Designing an antibody Fv against a DUF7344 protein

A histidine, the second of four in a row on a helix, sits at the center of this site on the DUF7344 domain-containing protein from Haloarcula sp. Atlit-7R. The binder is an antibody Fv. Every structure and binding effect here is computed, and none has been measured.

Target sequence: MTNRSAFPELSDTEYHSLLSSKRRRATLVALADQEHPVDLTDLAVAVGAHETNTPASEVAVDDLVVLSLHHHHLPKMNDLGVLDYDPKTKRVR

Starting design: VH: QVQLQQSGAELVRAGSSVKMSCKASGYTFTDSSMNWVKQRPGQGLEWIGYINSDTGITSYNEKFKGKTTLTVDRSSSTAYMQLRSLTSEDAAVYFCARGPEFTDDDYYWGLESWGQGTTLTVSS VL: DIQMTQTTSSLSASLGDRVTISCRASQDISNYVNWYQQKPDGTVKLLIYYTSNLQSGVPSRFSGSGSGTDYSLTISNLEHEDIATYFCQQYRSLPFTFGGGTKLEIK

Folding the sequences together gives this model.
Amino acid sequence: MTNRSAFPELSDTEYHSLLSSKRRRATLVALADQEHPVDLTDLAVAVGAHETNTPASEVAVDDLVVLSLHHHHLPKMNDLGVLDYDPKTKRVR
Amino acid sequence: QVQLQQSGAELVRAGSSVKMSCKASGYTFTDSSMNWVKQRPGQGLEWIGYINSDTGITSYNEKFKGKTTLTVDRSSSTAYMQLRSLTSEDAAVYFCARGPEFTDDDYYWGLESWGQGTTLTVSS
Amino acid sequence: DIQMTQTTSSLSASLGDRVTISCRASQDISNYVNWYQQKPDGTVKLLIYYTSNLQSGVPSRFSGSGSGTDYSLTISNLEHEDIATYFCQQYRSLPFTFGGGTKLEIK
Repeated sequence: MTNRSAFPELSDTEYHSLLSSKRRRATLVALADQEHPVDLTDLAVAVGAHETNTPASEVAVDDLVVLSLHHHHLPKMNDLGVLDYDPKTKRVR
Repeated sequence: QVQLQQSGAELVRAGSSVKMSCKASGYTFTDSSMNWVKQRPGQGLEWIGYINSDTGITSYNEKFKGKTTLTVDRSSSTAYMQLRSLTSEDAAVYFCARGPEFTDDDYYWGLESWGQGTTLTVSS
Repeated sequence: DIQMTQTTSSLSASLGDRVTISCRASQDISNYVNWYQQKPDGTVKLLIYYTSNLQSGVPSRFSGSGSGTDYSLTISNLEHEDIATYFCQQYRSLPFTFGGGTKLEIK
């Protein structure tokens, strides 16, 4: 779901900011394909799989992906209102 | 000019807690992480963890997770580290260090600016 | 944990020398290596990030290289101000870990 109409609440500036990151685009794709809530670790594996075009069963947890999602991308996407991330439980609803 | 001013040396009784501070200036405090590093003679440097200065979200070295609590006060641009249940193993110099700005770019986790260190001595 | 090993704990050299400080990781760390300098007074600064990139304000006589598990810091044209302890650090995986340090002295 990378279609502009999927995010009608965002300004054009916010929409471009959301999608300017390869990691955030991969995150949106991974979330669309999973049962919620999604654990941070499972999301990091799915994002890594998407970014490398590799089956998720072949992707190990990458701590740098986990850290970037936990500290930067998920908080940013939560502030834009496109997902609900709880950093205490490390889950996306 | 980036500066990280740490609180003064501490002499603290075993079994008690201590909270030390790291006041930042010369940059936008909320744009980056604040990291903490332990240095004991003969043990080298150990990364304790870091905190996002904007959100308060933390990542810890698992070794320190039960020992330490990292917090920030955004209004004073100050980071804090609390150590609990002190033992002789906690006696060390503790540094705060500024991590890179959180950006969309590839991973980079360098400790770009360091405080002067706070020496902790633990008494029986 | 990824262990970072600096087998040379102390190194003595003359002014003007070229010295190389080695660091070995216990597994492939894909160039996620930084180098730090700690002066005798205890102050620490970042010298090199991501194996070979020179931090702003660091003299060009410092350089870094390596790949896989083997990394090095090279100091050319050694000066008195280079008396310090040098630490490598990996950030490939948590916890981030440092080498034991190499103390450089001028004879």

Numbering runs sequentially along each chain, with no antibody scheme. Binder residues are marked heavy or light, and all others belong to the target.

At the start, heavy Tyr50, Asn52, Ile57 and Ser59 gather around that histidine, His71. In CDR-H3, heavy Phe102 and Asp104 meet His72, and the aspartate also pairs with Arg24. The light chain covers Asp62, Asp63, Leu64 and Leu67. Each round tests swaps on the best design so far, the incumbent.

Round 1. Tyrosine in place of heavy Ile57, with valine in place of light Leu94, greatly reduces predicted affinity. The isoleucine lies against His70, His71 and Pro87, and the leucine against Asp63 and Leu67. The variant cannot be placed reliably on the target, so its contacts are unknown and neither swap can be singled out. The starting design stays.

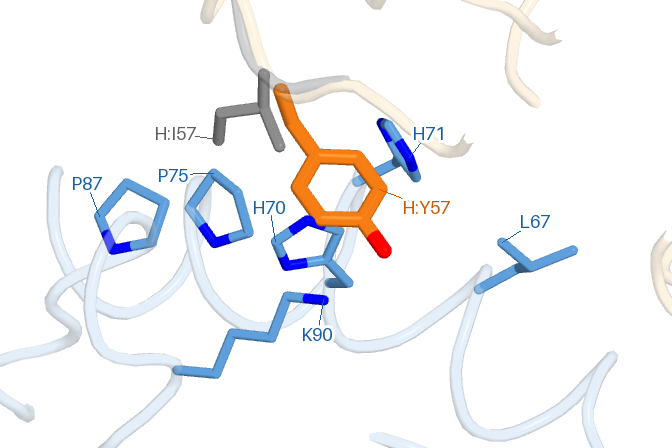
Tyrosine (orange) in place of heavy Ile57 (gray), overlaid on the earlier pose near target His70, His71 and Pro87 (blue). The close-ups each come from a single predicted structure, whose polar contacts are dashed; some don't hold up in repeat predictions, and the text doesn't count them.

Round 2. The variant with threonine in place of heavy Phe102 and serine in place of heavy Asp104 is estimated to bind far more weakly than the incumbent. Threonine still reaches His72, but serine gives up the salt bridge to Arg24, the hydrogen bond to His72 and the contact with Ser21. The missing carboxylate is a plausible cause, though the swaps are not separated.

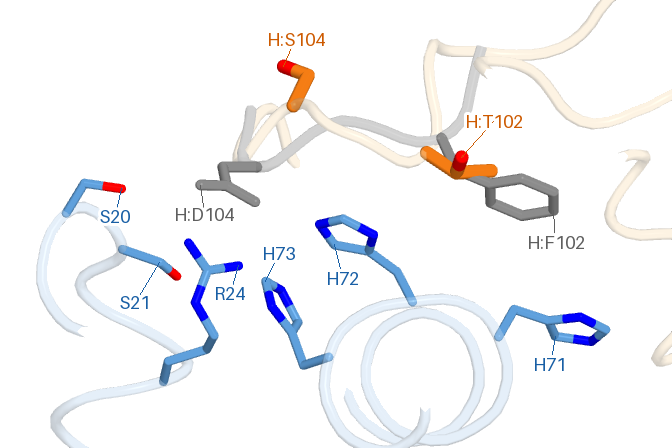
Threonine and serine in place of heavy Phe102 and Asp104, near target Ser21, Arg24 and His72.

Round 3. With proline in place of heavy Trp109, predicted affinity rises, and the swap is kept. The tryptophan only grazes Leu67, and proline makes no lasting contact. However, heavy Phe102 now settles against Leu67 and Ser68 and bonds to His72 through its backbone, even as heavy Tyr50 and Asn52 lose their hydrogen bonds to His71. Trading a bulky indole for a rigid ring may reseat CDR-H3.

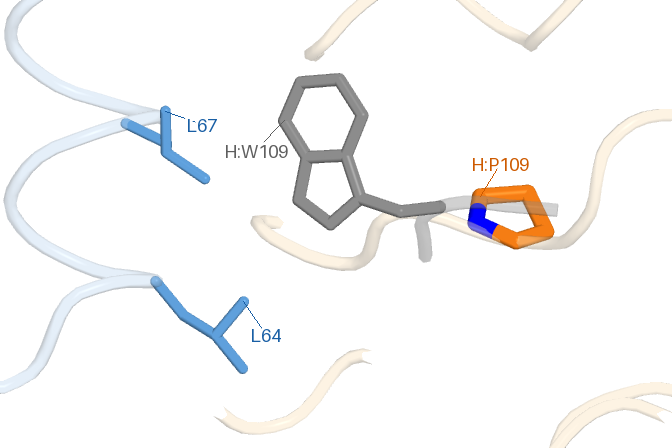
Proline in place of heavy Trp109, near target Leu64 and Leu67.

Round 4. Glutamine in place of light Leu94 sharply reduces modelled affinity. This CDR-L3 position keeps its backbone hydrogen bond to Asp63 and its contact with Leu67, but stops packing against Asp63, and heavy Phe102 loses its recent gains. A polar amide is probably a poorer neighbor for Leu67 than another leucine is.

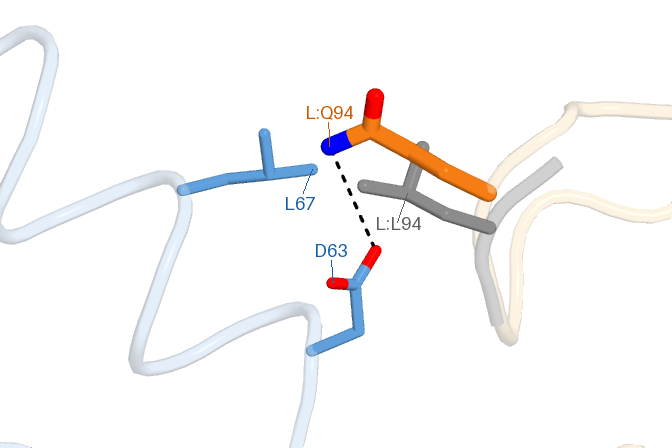
Glutamine in place of light Leu94, beside target Asp63 and Leu67.

Round 5. Affinity with lysine in place of both heavy Asp106 and light Arg92 is estimated to be far lower than the incumbent's. In the incumbent, the aspartate pairs with Arg23 and hydrogen-bonds to His73, while the arginine pairs with Asp62. Neither lysine preserves these links. The first reverses a charge facing Arg23, and the second keeps its charge but merely brushes Asp63 and Leu64. Either could account for the loss.

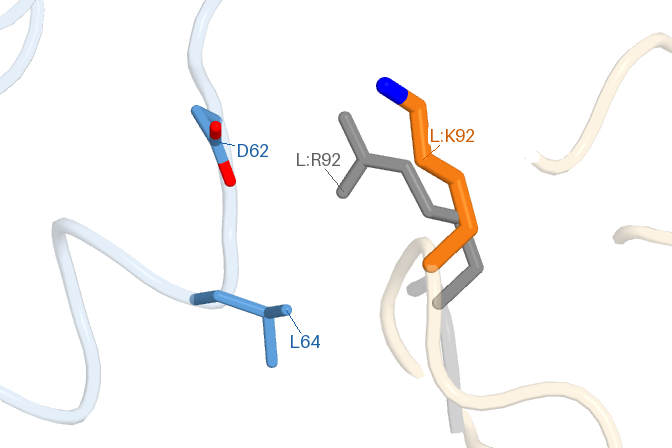
Lysine in place of light Arg92, near target Asp62 and Leu64.

Round 6. With glycine in place of heavy Tyr50 and serine in place of heavy Asp106, computed affinity falls steeply. Glycine removes the CDR-H2 ring that rests on His71, and serine holds neither Arg23 nor His73. Aromatic packing and charge pairing disappear together, so their shares of the cost are unknown.

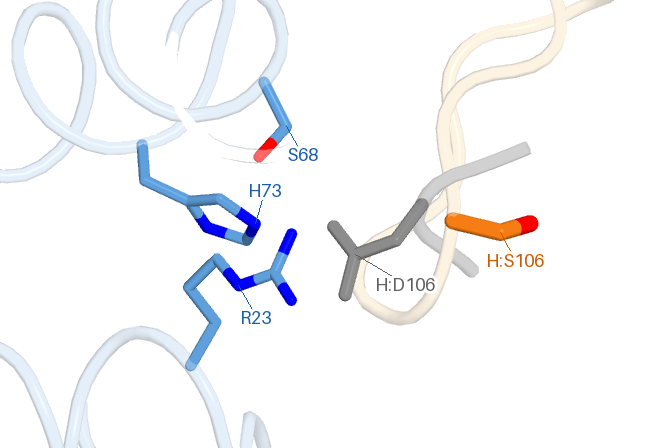
Serine in place of heavy Asp106, near target Arg23, Ser68 and His73.

Round 7. Lysine in place of light Leu94 greatly reduces predicted affinity. No dependable binding geometry emerges to compare with leucine's hold on Asp63 and Leu67. Taken with the glutamine result, this suggests that the position needs a nonpolar side chain, and valine's showing in a pair leaves open that size matters too.

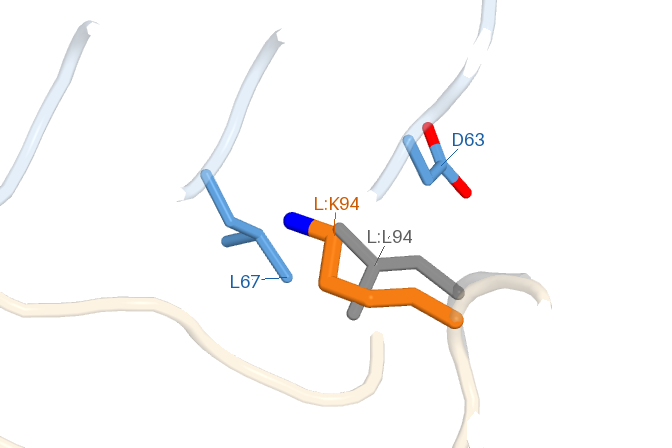
Lysine in place of light Leu94, with target Asp63 and Leu67.

Round 8. The variant with glycine in place of heavy Ser33 and alanine in place of heavy Gly99 has higher estimated affinity than the incumbent and replaces it. Neither position, in CDR-H1 and CDR-H3 respectively, holds the target before or after. Heavy Asn52 does recover its hydrogen bond to the His71 backbone, so the pair may act indirectly, by adjusting how the loops sit.

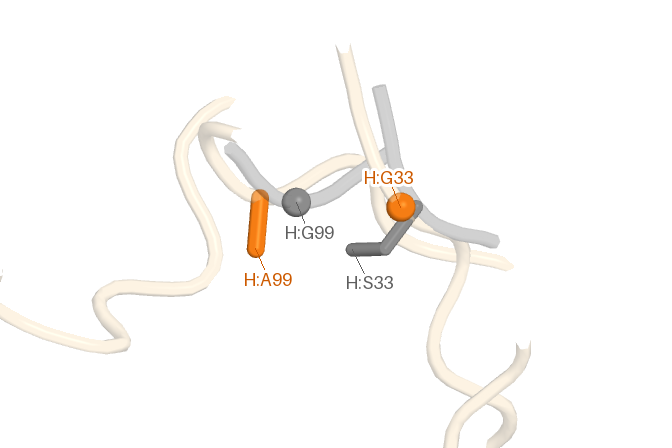
Glycine and alanine in place of heavy Ser33 and Gly99, with no target residue close enough to draw.

Round 9. With methionine in place of light Arg92, modelled affinity falls. The salt bridge to Asp62 gives way to glancing contact with Asp63 and Leu64, while heavy Tyr107 takes over from heavy Phe102 along the helix. Since lysine also loses this bridge, the reach and shape of arginine's guanidinium group may matter as well as its charge.

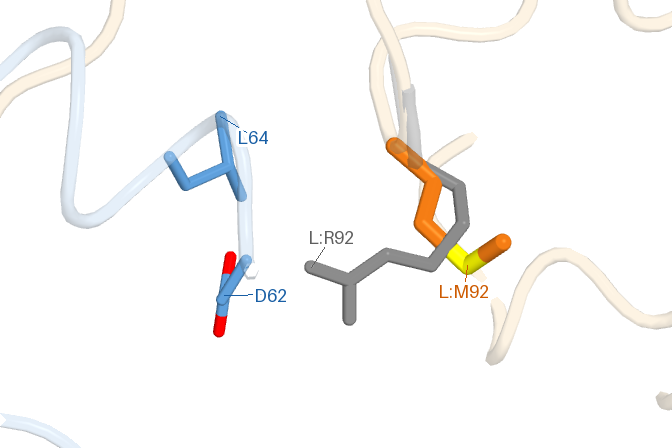
Methionine in place of light Arg92, near target Asp62 and Leu64.

Round 10. Glycine in place of heavy Asp54 is neutral for predicted affinity, so the incumbent stays. Neither residue engages the target from this spot in CDR-H2, and the other contacts are unchanged. This carboxylate appears dispensable.

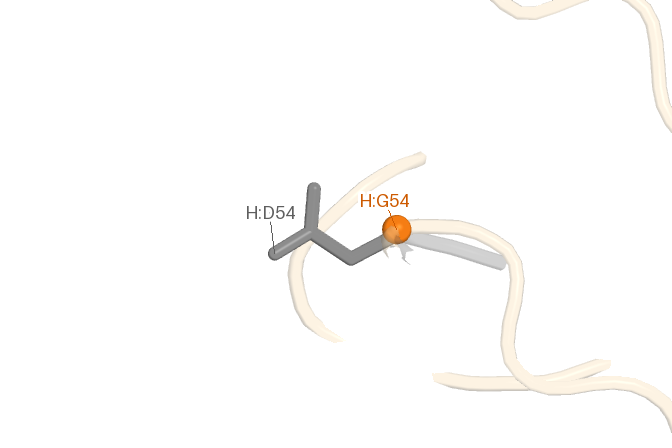
Glycine in place of heavy Asp54, with no target residue near enough to show.

Round 11. Affinity with tyrosine in place of heavy Phe102, glutamate in place of heavy Tyr107 and phenylalanine in place of heavy Tyr108 is estimated to be close to the incumbent's. The new tyrosine leans on His72 instead of Leu67, Ser68 and His71. The glutamate stays free, while heavy Phe108 picks up Leu64 and Ser68. Gains and losses may cancel, and none of the swaps is kept.

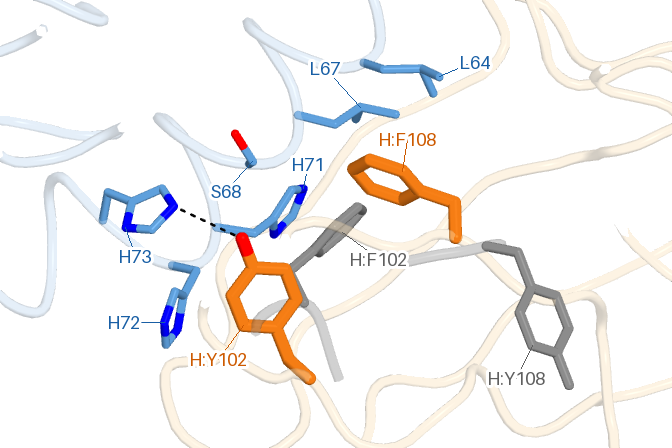
Tyrosine and phenylalanine in place of heavy Phe102 and Tyr108, near target Leu64, Ser68 and His72.

Round 12. With asparagine in place of heavy Gly110, computed affinity stays where it was, and so does the incumbent. This CDR-H3 position has no stable target contact in either form. Heavy Phe102 lifts away from Leu67, Ser68 and His71, and the contacts do not explain why that costs so little.

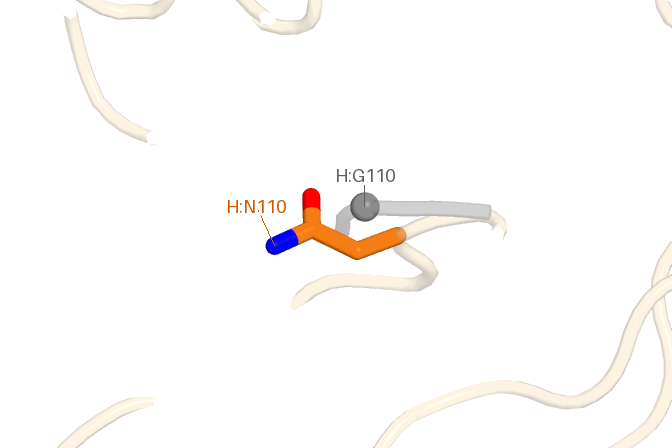
Asparagine in place of heavy Gly110, with no target residue within drawing range.

Round 13. Histidine in place of light Tyr91 has essentially no effect on predicted affinity and is not kept. Both rings only skim Leu64. Elsewhere, heavy Asp106 gains contact with Arg23 and His73, and light Arg92 with Leu64, perhaps offsetting the lost bond from heavy Asn52 to His71.

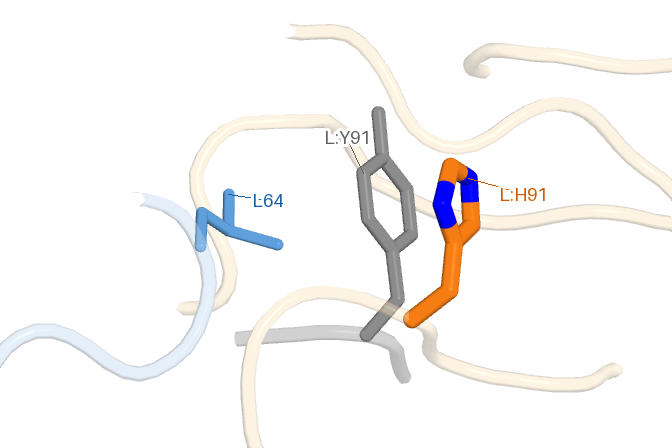
Histidine in place of light Tyr91, beside target Leu64.

Round 14. The variant with glycine in place of heavy Asp54, tyrosine in place of heavy Phe102 and serine in place of light Tyr91 is estimated to bind more tightly, and it becomes the incumbent. The new tyrosine keeps phenylalanine's footing on Leu67, Ser68 and His71 and also lies against His72, whose backbone partner in the binder is now heavy Thr103. The glycine stays clear of the target. The serine hardly meets Leu64, but its small size may make room for heavy Pro109 and light Arg92, which both close in on that leucine. Glycine alone is neutral in round 10, and the other swaps are never isolated, so the credit goes to the combination.

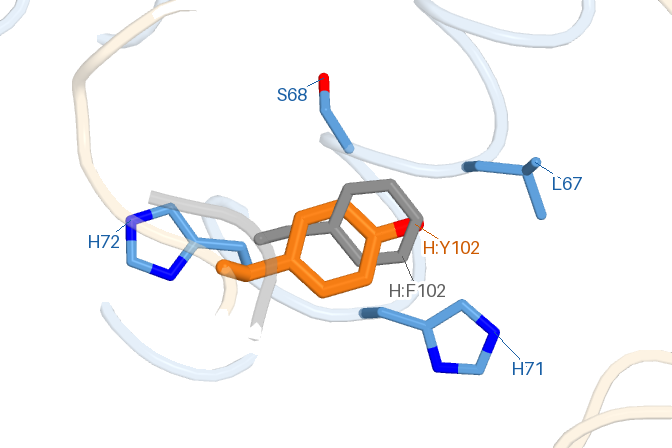
Tyrosine in place of heavy Phe102, near target Leu67, Ser68, His71 and His72.

Round 15. With leucine in place of heavy Thr103, proline in place of light Ser93 and leucine in place of light Phe96, predicted affinity falls sharply. In the incumbent, the threonine backbone bonds to His72, while the light residues just reach Asp63 and Leu67, respectively. The variant's placement is too uncertain to read. Proline could distort the backbone between light Arg92 and Leu94, but that is conjecture.

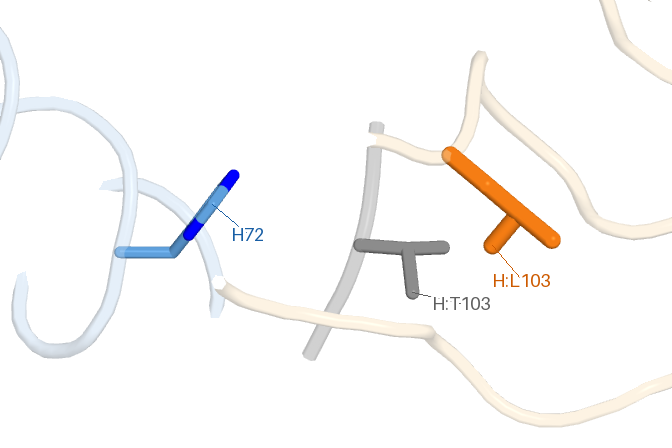
Leucine in place of heavy Thr103, with target His72.

Round 16. Tyrosine in place of heavy Thr55 reduces modelled affinity. Where threonine scarcely reaches Pro75, the ring covers Pro75 and Asp79 and hydrogen-bonds to the latter. Meanwhile, heavy Tyr102 loses Leu67 and heavy Thr103 loses its bond to His72. The new grip at the rim seems to come at the expense of the center.

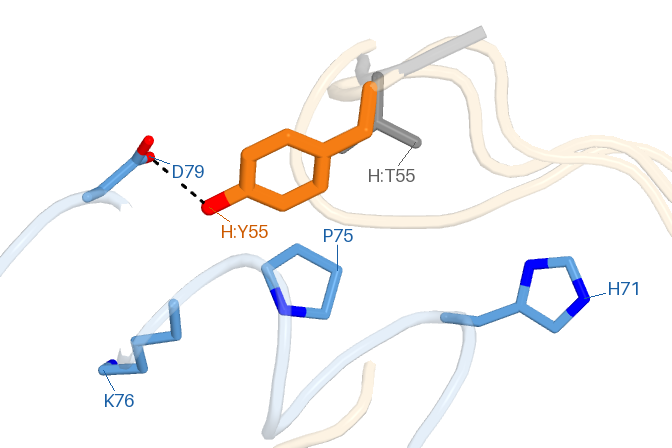
Tyrosine in place of heavy Thr55, near target Pro75 and Asp79.

Round 17. Affinity with aspartate in place of heavy Tyr102 and asparagine in place of heavy Asp104 is estimated to be far below the incumbent's. Both positions let go of the target, removing the ring from the helix and the salt bridge from Arg24. New contacts between heavy Asp105 and Lys22 do not make up for it. The loop's net charge is unchanged, which suggests that the ring, the placement of the acid, or both are what count.

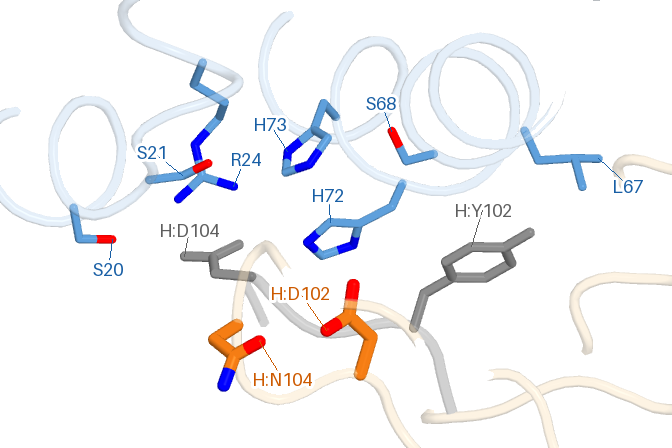
Aspartate and asparagine in place of heavy Tyr102 and Asp104, near target Arg24, Leu67 and His72.

Round 18. With tryptophan in place of heavy Thr55 and histidine in place of heavy Thr103, computed affinity falls. The indole spreads over Pro75, Asn78, Asp79 and Pro87 and hydrogen-bonds to Asp79. The histidine lacks threonine's backbone bond to His72, however, and heavy Ile57 loses Pro75 while heavy Tyr102 loses Leu67. This resembles the trade in round 16, although either swap may contribute.

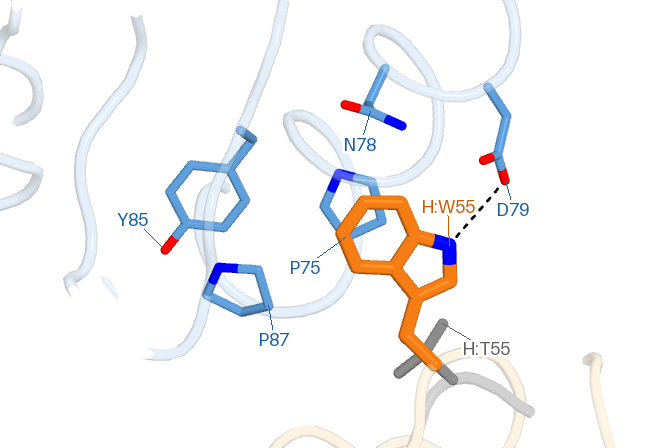
Tryptophan in place of heavy Thr55, near target Pro75, Asn78, Asp79 and Pro87.

The best design is the incumbent from round 14, which is predicted to bind far better than the start. It carries heavy Gly33, Gly54, Ala99, Tyr102 and Pro109, together with light Ser91.

Final design: VH: QVQLQQSGAELVRAGSSVKMSCKASGYTFTDSGMNWVKQRPGQGLEWIGYINSGTGITSYNEKFKGKTTLTVDRSSSTAYMQLRSLTSEDAAVYFCARAPEYTDDDYYPGLESWGQGTTLTVSS VL: DIQMTQTTSSLSASLGDRVTISCRASQDISNYVNWYQQKPDGTVKLLIYYTSNLQSGVPSRFSGSGSGTDYSLTISNLEHEDIATYFCQQSRSLPFTFGGGTKLEIK

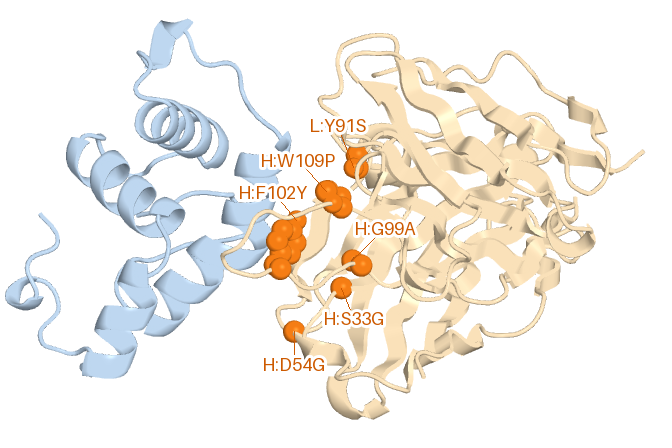
The final complex, with the target pale blue, the binder pale orange and the changed side chains as orange spheres.

The predictions favor a binder that surrounds His71 and His72 and anchors itself with charge pairs on either side. Around His71, that means an aromatic ring at heavy 50, isoleucine at heavy 57 and a hydrogen-bonding serine at heavy 59, with the backbone of heavy 58 holding His70. In CDR-H3, they favor phenylalanine or tyrosine at heavy 102, aspartate at heavy 104 facing Arg24, and proline over tryptophan at heavy 109. On the light chain, they favor arginine at light 92 for Asp62 and leucine at light 94 for Asp63 and Leu67, while light Tyr32 covers Leu64.

They disfavor polar or charged side chains at light 94 and large rings at heavy 55, despite the contacts those rings add. Removing the acid at heavy 104 or 106, or the ring at heavy 50 or 102, also looks costly, though that evidence comes from paired swaps. Every predicted gain includes a swap at a position with little or no target contact, so the residues that shape the loops deserve as much attention as those that meet the target.